Biochemist: The target is a tyrosine specific protein phosphatases domain-containing protein from Corallincola, possibly just one domain of it: MTMPGKRLDKLPVYELNIPGCEGKIGLHPCPGKREGDQDFSEMMEQDLNDLLYWGAECCVTLMESEELVKHKVEDLGDKVSHFDMQWFHMPIPDEDLPNADFEARWPQVSKRLNNLLDSGCNVTLHCKGGTGRTGFIAARLLIERGMDKTEAEKLVKSLRPGALTMPCRREFLGLD

The starting design is a 63-residue minibinder: MTQRERIIQKLRHIVQRALERGEFTSTLFGMLEYMAEHPDPAIAAEAKRLLAVAERGEREAQQ

Co-folded model of the target and the binder:
């Protein structure tokens, strides 16, 4: 059966396999995002179906609230919950490091993500494009779990070649 | 628990919640229809079963 309307393109979920861990991190663009479109709302639910299909237990949104409003997906968190996934909104400025509010919350959120991963549950990370902020946080999680920084960078870039290019984020992770 | 089992339990939980609340949305039916095409035959079969359960629940809730 042909899926409704604009479901022909699946959400790309870039699967990051963590050595020694059954749970996986999925990197992806904002649910609903299609090239050339500024309004993500039409395709958002179809893409959330793709996360359920992949087996996501948790979705972390790194976009700022203003970005969600701009792209007509400010109800993203409510919709994630309707798909029986946990949702963490952890906004990072698109061209900067995480702010103080992010850093105050990160110990508790990262602990939750790691508990899920260690239990064999999958978690996802996304920003708008699923590359810059997403790759940064993916690498951060790997390094905080004890992975060598060079190996973490290589693994993330193997999935998202454009990741980990911003100098301040590289310095934050100790990559240079 | 396997990823197959986790996905099946999510689908069951989602449908049970819809039945309890009497809320049968286009999102729910679209989800179940999509999962009925899943390449894992156990997931697809359960999604088809749950789709029928949800359809009956919707009809009964509207009587």
């Amino acid at each position: 059966m042909t899926m409704p309307g604009k479901r022909l393109d699946k959400l790309p979920v870039y699967e990051l396999n963590i050595p020694g861990c059954e749970g996986k991190i999925g990197l992806h663009p904002c649910p609903g995002k299609r090239e050339g479109d500024q309004d993500f709302s039409e395709m958002m639910e179809q893409d959330l179906n793709d996360l359920l299909y992949w087996g996501a237990e948790c979705c972390v949104t790194l976009m700022e609230s203003e970005e969600l409003v701009k792209h007509k997906v400010e109800d993203l968190g409510d919709k994630v919950s309707h798909f029986d996934m946990q949702w963490f909104h952890m906004p990072i400025p698109d061209e900067d490091l995480p702010n103080a509010d992010f850093e105050a919350r990160w110990p508790q959120v990262s602990k939750r993500l790691n508990n899920l991963l260690d239990s064999g549950c999958n978690v996802t990370l996304h920003c708008k494009g699923g590359t810059g902020r997403t790759g940064f946080i993916a690498a951060r999680l790997l390094i905080e779990r004890g992975m060598d920084k060079t190996e973490a960078e290589k693994l993330v870039k193997s999935l998202r070649p454009g990741a980990l290019t911003m100098p301040c984020r590289r310095e934050f992770l100790g990559l240079d | 628990m396997t990823q197959r089992e986790r996905i099946i339990q999510k689908l069951r939980h989602i449908v049970q919640r819809a039945l309890e609340r009497g809320e049968f949305t286009s999102t729910l039916f679209g989800m179940l229809e999509y999962m009925a095409e899943h390449p894992d035959p156990a997931i697809a079969a359960e999604a088809k079963r749950l789709l029928a359960v949800a359809e009956r629940g919707e009809r009964e809730a509207q009587q």

Where does it sit?

Structural biologist: Its first helix runs past the target's Gly55, Glu57, Phe83, Asp84 and Ser119 to Cys121. Its second helix and the following loop cover the target's helical stretch from Glu45 to Tyr53. Every structure and every verdict on binding here is computed, not measured. We compare each variant with the incumbent, the best design so far.

Biochemist: Take R17M with Y34D. Binder Arg17 forms a salt bridge with target Asp84, while Tyr34 lies against the target's Arg7, Asn49, Asp50 and Tyr53, hydrogen bonding to Asp50. Does the binder become less sticky?

Structural biologist: No, it is predicted to be about equally sticky, so the incumbent stays. Met17 makes no lasting contact. Asp34 meets target Lys6 and hydrogen bonds to Asn49, but sits near the like charge of Asp50. The new contacts may offset the losses.

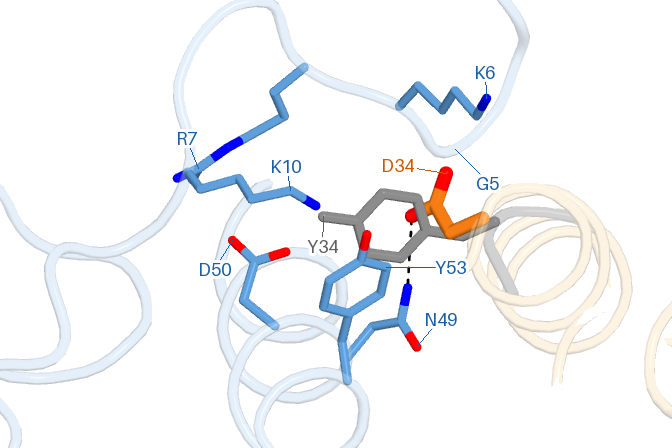
Y34D near target Lys6, Asn49 and Asp50, with the old side chain gray, the new one orange and target residues blue. Dashes in these pictures mark polar contacts in a single prediction; the discussion ignores those that don't recur across predictions.

Biochemist: Next are Q3E, H13K and E37D. Binder Gln3 grazes target Gly55, Gly120 and Asn122, His13 hydrogen bonds to target Asp84, and Glu37 has no stable partner. Is binding better?

Structural biologist: No, predicted binding is worse. Glu3 pairs with target Lys24, but Lys13 hardly reaches Asp84 and Asp37 only brushes Lys6. Binder Arg6 gains a hydrogen bond to target Gly120's backbone, while binder Lys10 stops packing against Glu57. The looser hold around Asp84 and Glu57 may outweigh the gains.

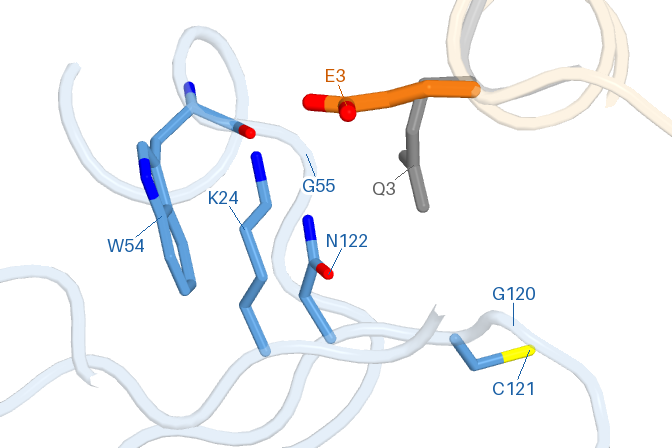
Q3E with target Lys24, Gly55 and Asn122.

Biochemist: What is expected of H13G, R17K and E37L? The binder's His13 and Arg17 both engage target Asp84, and Glu37 is free.

Structural biologist: Binding is likely impaired, and no reliable pose emerges. Glycine removes a hydrogen-bonding side chain and tends to destabilize helices, which could contribute.

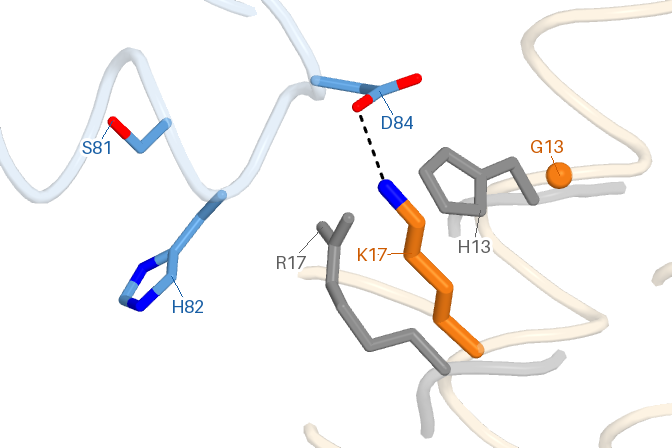
R17K and H13G near target His82 and Asp84.

Biochemist: Binder Arg6 hydrogen bonds to target Ser119's backbone and rests on Cys121. Binder Lys10 contacts target Leu52, pairs with Glu57 and hydrogen bonds to Asp84's backbone. If R6Y and K10I were the only differences, would binding stay the same?

Structural biologist: No, it is predicted to fall sharply, with no dependable pose. Both positive charges disappear, and isoleucine can supply neither of lysine's polar bonds.

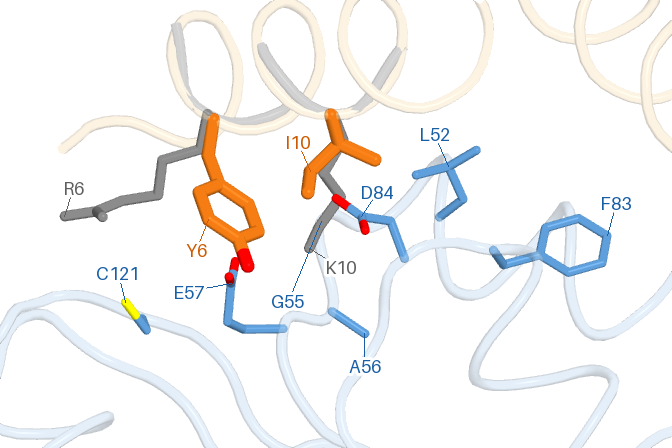
K10I and R6Y laid onto the earlier design's pose, near target Glu57, Asp84 and Cys121.

Biochemist: Do L11F, R17M and E37R make a weaker binder? Binder Leu11 just reaches target Leu52, Arg17 pairs with Asp84, and Glu37 holds nothing.

Structural biologist: Yes, much weaker in the prediction, and its placement is uncertain. R17M was tolerated alongside Y34D, so suspicion leans toward the bulkier Phe11 or the reversed charge at 37.

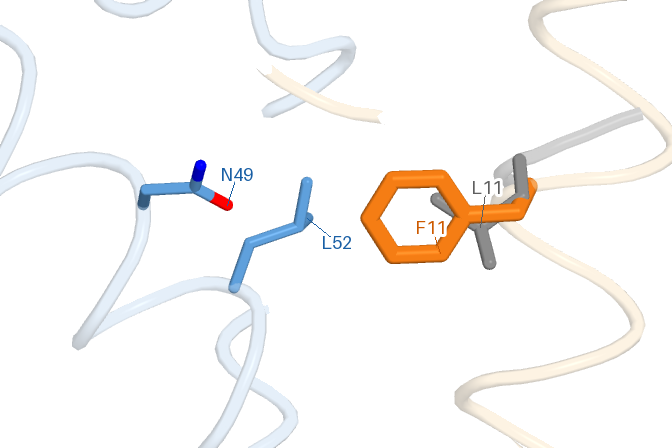
L11F near target Asn49 and Leu52.

Biochemist: Are R6E, I7V and R17F bad news? Binder Arg6 holds target Ser119's backbone, Ile7 rests on Gly55, and Arg17 pairs with Asp84.

Structural biologist: Yes, very bad news for predicted binding, with no trustworthy pose. Glutamate cannot donate a hydrogen bond to a backbone carbonyl, and valine has less reach, though the blame cannot be apportioned.

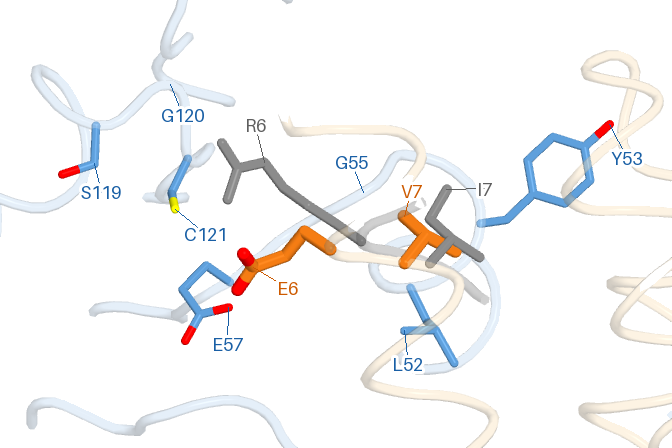
R6E and I7V near target Gly55, Ser119 and Cys121.

Biochemist: Binder Ile14 lies against target Phe83 and Asp84, beside Arg17's salt bridge. Do I14F and R17K make it less sticky?

Structural biologist: Yes, less sticky in the model. Phe14 keeps the same partners, but Lys17 finds none, and binder Lys10 loses its packing against target Glu57. The larger ring may nudge the helix.

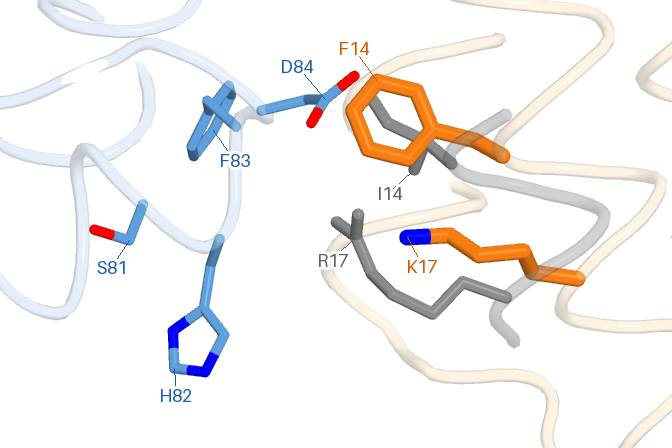
I14F and R17K beside target Phe83 and Asp84.

Biochemist: Do H13R, M31A and M35L improve binding? Binder His13 bonds to target Asp84, Met31 covers Asn49, Leu52 and Phe83, and Met35 covers Leu52 and Tyr53.

Structural biologist: No, computed binding is worse. Arg13 forms a salt bridge with Asp84 and Leu35 keeps methionine's partners, but Ala31 reaches only Phe83. Binder His38 also loses its hydrogen bond to target Tyr53's backbone. Lost packing at 31 is a plausible cause.

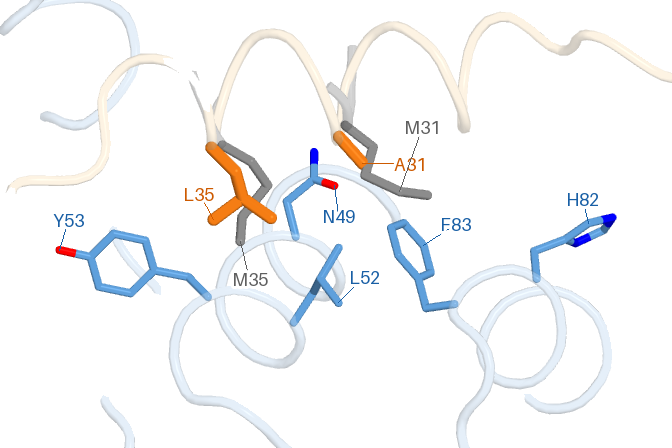
M31A and M35L facing target Leu52, Tyr53 and Phe83.

Biochemist: Give me the expectation for I7R with T27S. Binder Ile7 sits on target Gly55, while Thr27 hydrogen bonds to Glu45 and presses against it and Phe83.

Structural biologist: Binding is likely impaired, without a convincing pose. A long, charged arginine may fit poorly against the glycine's exposed backbone.

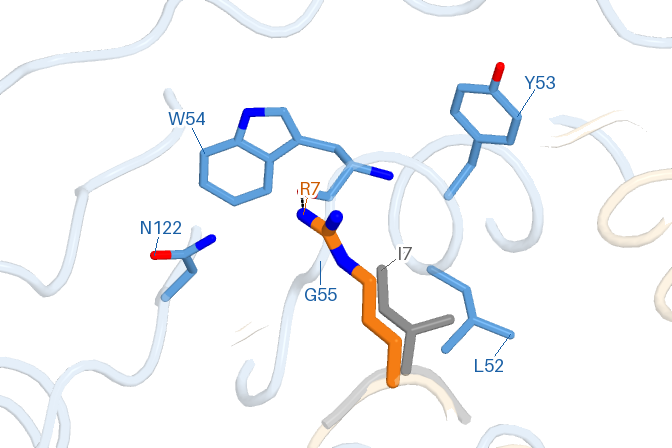
I7R near target Tyr53, Trp54 and Gly55.

Biochemist: Now T27S comes with G30D. Binder Thr27 has those same contacts, and Gly30 skims target Asn49. Would binding stay the same?

Structural biologist: No, it is predicted to rise greatly, and this becomes the incumbent. Ser27 keeps the Glu45 hydrogen bond but sheds the packing, Asp30 still only skims Asn49, and binder Met35 leaves target Leu52. These contacts don't explain the gain. Replacing glycine might steady the helix, or serine might fit more easily.

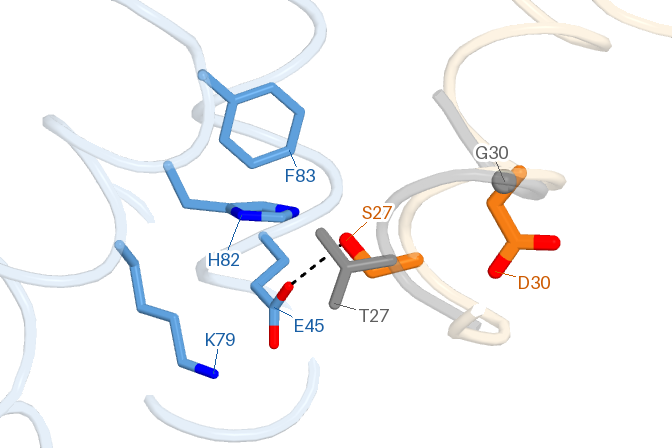
T27S and G30D near target Glu45, Lys79 and Phe83.

Biochemist: Binder Arg6 now bonds to the backbone of target Ser119 and Gly120, and Lys10 still engages Leu52, Glu57 and Asp84. Do R6L and K10R weaken binding?

Structural biologist: Yes, the predicted loss is large, and the pose becomes unreliable. Keeping a positive charge at 10 is not enough here. Leucine cannot replace Arg6's hydrogen bonds, and arginine may not fit lysine's place.

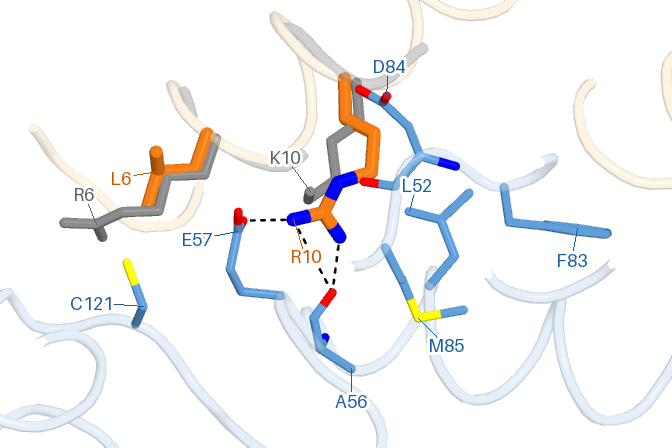
K10R and R6L near target Glu57, Asp84 and Cys121.

Biochemist: Is S27T with M35L bad news? Binder Ser27 bonds to target Glu45, and Met35 rests on Tyr53.

Structural biologist: Yes, predicted binding drops steeply. Yet Thr27 keeps that bond and regains packing on Glu45 and Phe83, Leu35 reaches Leu52 as well as Tyr53, and binder Arg17 pairs with target Asp84. The contacts don't account for it, though the result hints that serine mattered in the earlier gain.

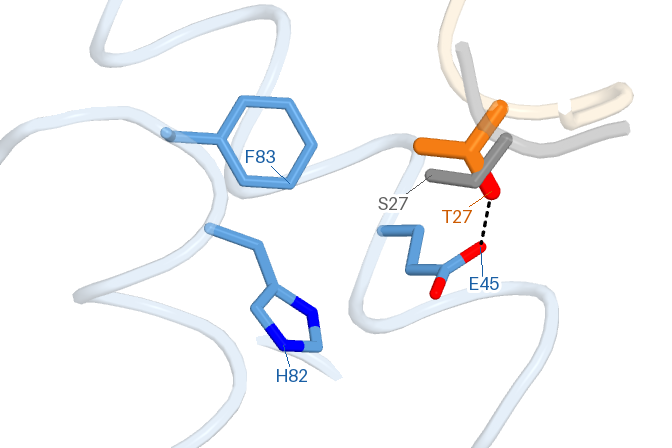
S27T beside target Glu45, His82 and Phe83.

Biochemist: Binder Ile7 lies on target Gly55, and Pro39 on Tyr53. Do I7F and P39E reduce stickiness?

Structural biologist: Yes, the prediction is far less sticky, with no settled pose. An aromatic ring may be too large against Gly55, although Glu39 could share responsibility.

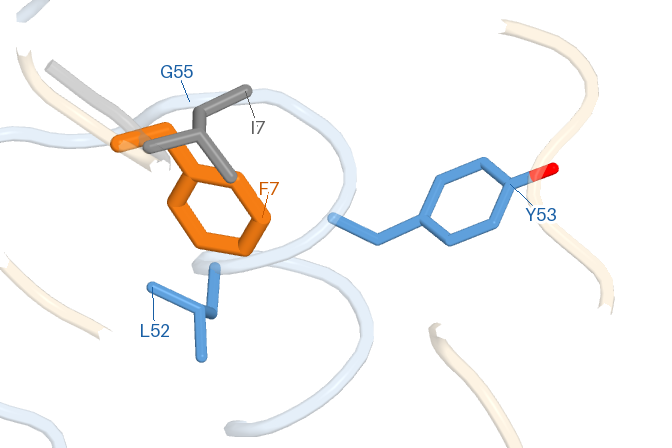
I7F laid onto the earlier design's pose, near target Leu52, Tyr53 and Gly55.

Biochemist: Do H13R and P39K make it bind better? Binder His13 touches and hydrogen bonds to target Asp84, and Pro39 lies on Tyr53.

Structural biologist: Yes, predicted binding goes up, and both are carried forward. Arg13 forms a salt bridge with Asp84, as binder Lys10 and Arg17 now do. Lys39 hydrogen bonds to Tyr53 through its backbone, and binder Met35 regains target Leu52. Charge pairing and a backbone NH, which proline lacks, could both help.

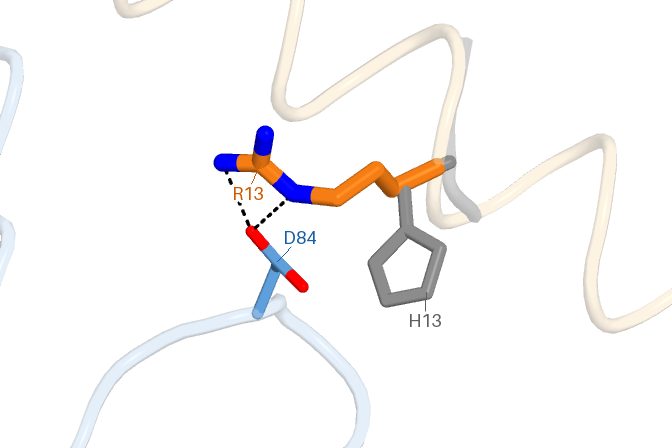
H13R beside target Asp84.

Biochemist: What is the outlook for I7Y with M35V? Binder Ile7 contacts target Gly55, and Met35 spans Leu52 and Tyr53.

Structural biologist: Binding is likely much impaired, and no pose is credible. Tyrosine may crowd Gly55, while valine is short and less suited to a helix.

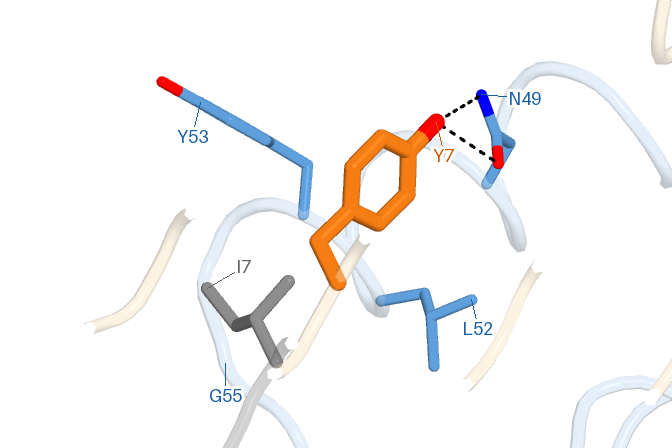
I7Y near target Leu52, Tyr53 and Gly55.

Biochemist: With I7V and R13Y, would binding hold steady? Binder Ile7 rests on target Gly55, and Arg13 pairs with Asp84.

Structural biologist: No, it is expected to decrease greatly. Val7 only grazes Leu52 and Gly55, and Tyr13 touches Asp84 without a polar bond. The binder's Ile14 packing and Arg17 salt bridge with Asp84 vanish, as does Met31's contact with target Phe83, suggesting a broadly loosened fit.

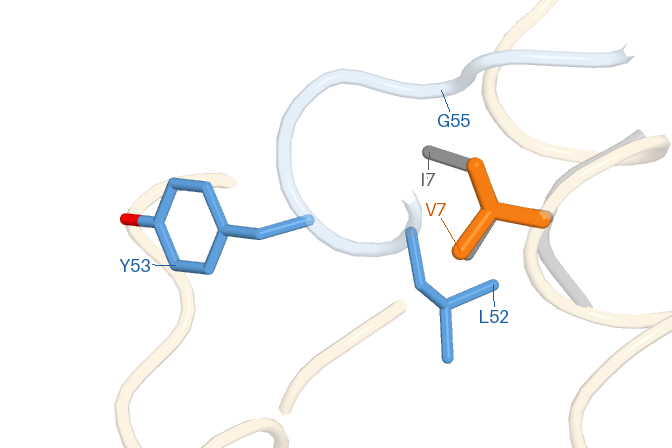
I7V near target Leu52 and Gly55.

Biochemist: Do R6A and R13M give a weaker binder? Binder Arg6 engages target Ser119, Gly120 and Cys121, and Arg13 pairs with Asp84.

Structural biologist: Yes, a far weaker one by prediction. Ala6 holds nothing, Met13 merely leans on Asp84, and binder Lys10 loses its salt bridge there. Removing polar anchors at both places probably explains it.

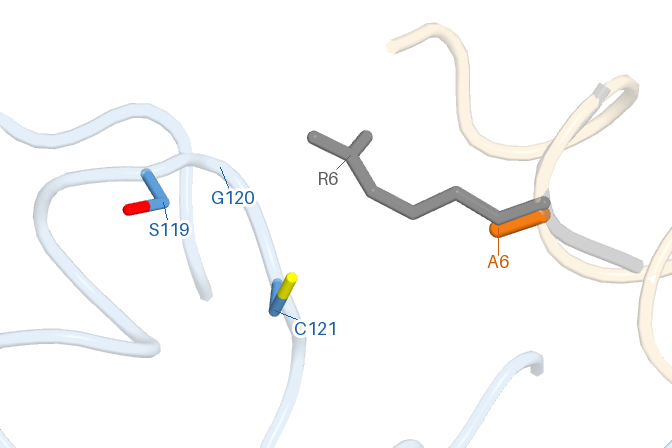
R6A facing target Ser119, Gly120 and Cys121.

Biochemist: Are Q3N, R13N and M35L bad news? Binder Gln3 now rests on target Gly55, Arg13 pairs with Asp84, and Met35 covers Leu52 and Tyr53.

Structural biologist: No, they are good news for predicted binding, and this is the new incumbent. Asn3 hydrogen bonds to target Trp54's backbone and to Asn122. Asn13 touches and hydrogen bonds to Asp84, Leu35 keeps only Tyr53, and binder Lys10 loses its Asp84 salt bridge. Well-placed neutral hydrogen bonds can apparently make up for lost charge pairs.

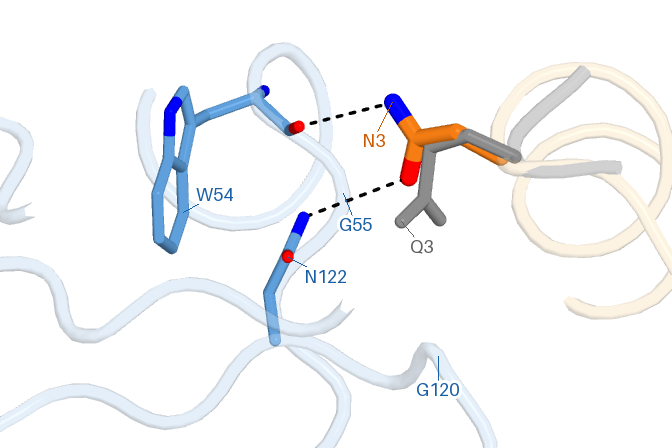
Q3N with target Trp54, Gly55 and Asn122.

Biochemist: Consider N13S, Y34L and H38M. Binder Asn13 bonds to target Asp84, Tyr34 to Asp50, and His38 to Tyr53's backbone, with both rings against Tyr53. Is this less sticky?

Structural biologist: Yes, much less in the model, with no reliable placement. Leucine and methionine cannot make those hydrogen bonds, and serine may fall short of Asp84.

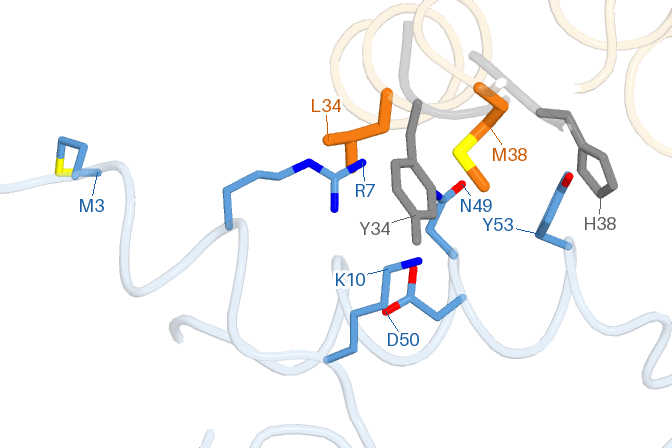
Y34L and H38M near target Arg7, Asp50 and Tyr53.

Biochemist: Which design is best overall?

Structural biologist: The one carrying Q3N, H13N, T27S, G30D, M35L and P39K, predicted to bind far better than the start, with a confident interface: MTNRERIIQKLRNIVQRALERGEFTSSLFDMLEYLAEHKDPAIAAEAKRLLAVAERGEREAQQ

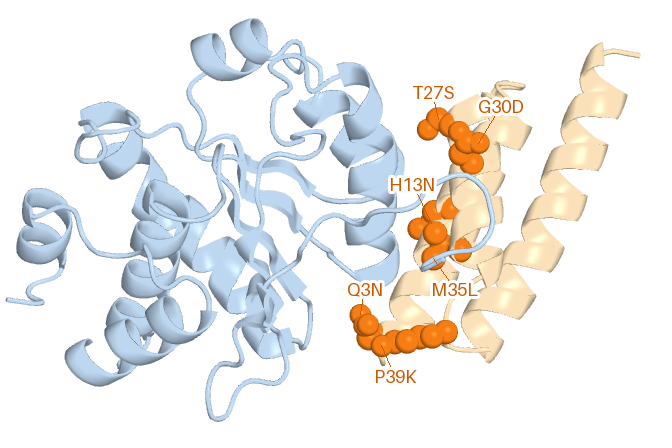
The final complex, with the target pale blue, the binder pale orange and side chains that differ from the start as orange spheres.

Biochemist: So what does this target want?

Structural biologist: Mutations always came in groups, so single-position preferences are inferences. On the binder's first helix, the predictions favor Arg6 for the target's Ser119 and Gly120 backbone, Ile7 against Gly55, Lys10 between Glu57 and Asp84, and Ile14 on Phe83. They also favor Asn3 near target Trp54 and Asn122, and a donor that reaches Asp84 from position 13, such as asparagine or arginine. Binder Arg17's salt bridge looks dispensable.

Further along the binder, they favor Ser27 for target Glu45, together with Asp30, and Met31 across Leu52 and Phe83. Around target Tyr53, they favor binder Tyr34, leucine or methionine at 35, His38 and a backbone donor at 39, although Asp34 was tolerated once. They argue against replacing the binder's Arg6, Ile7 or Lys10, enlarging 11 or 14, shrinking 31, or putting a hydrophobic side chain at 13.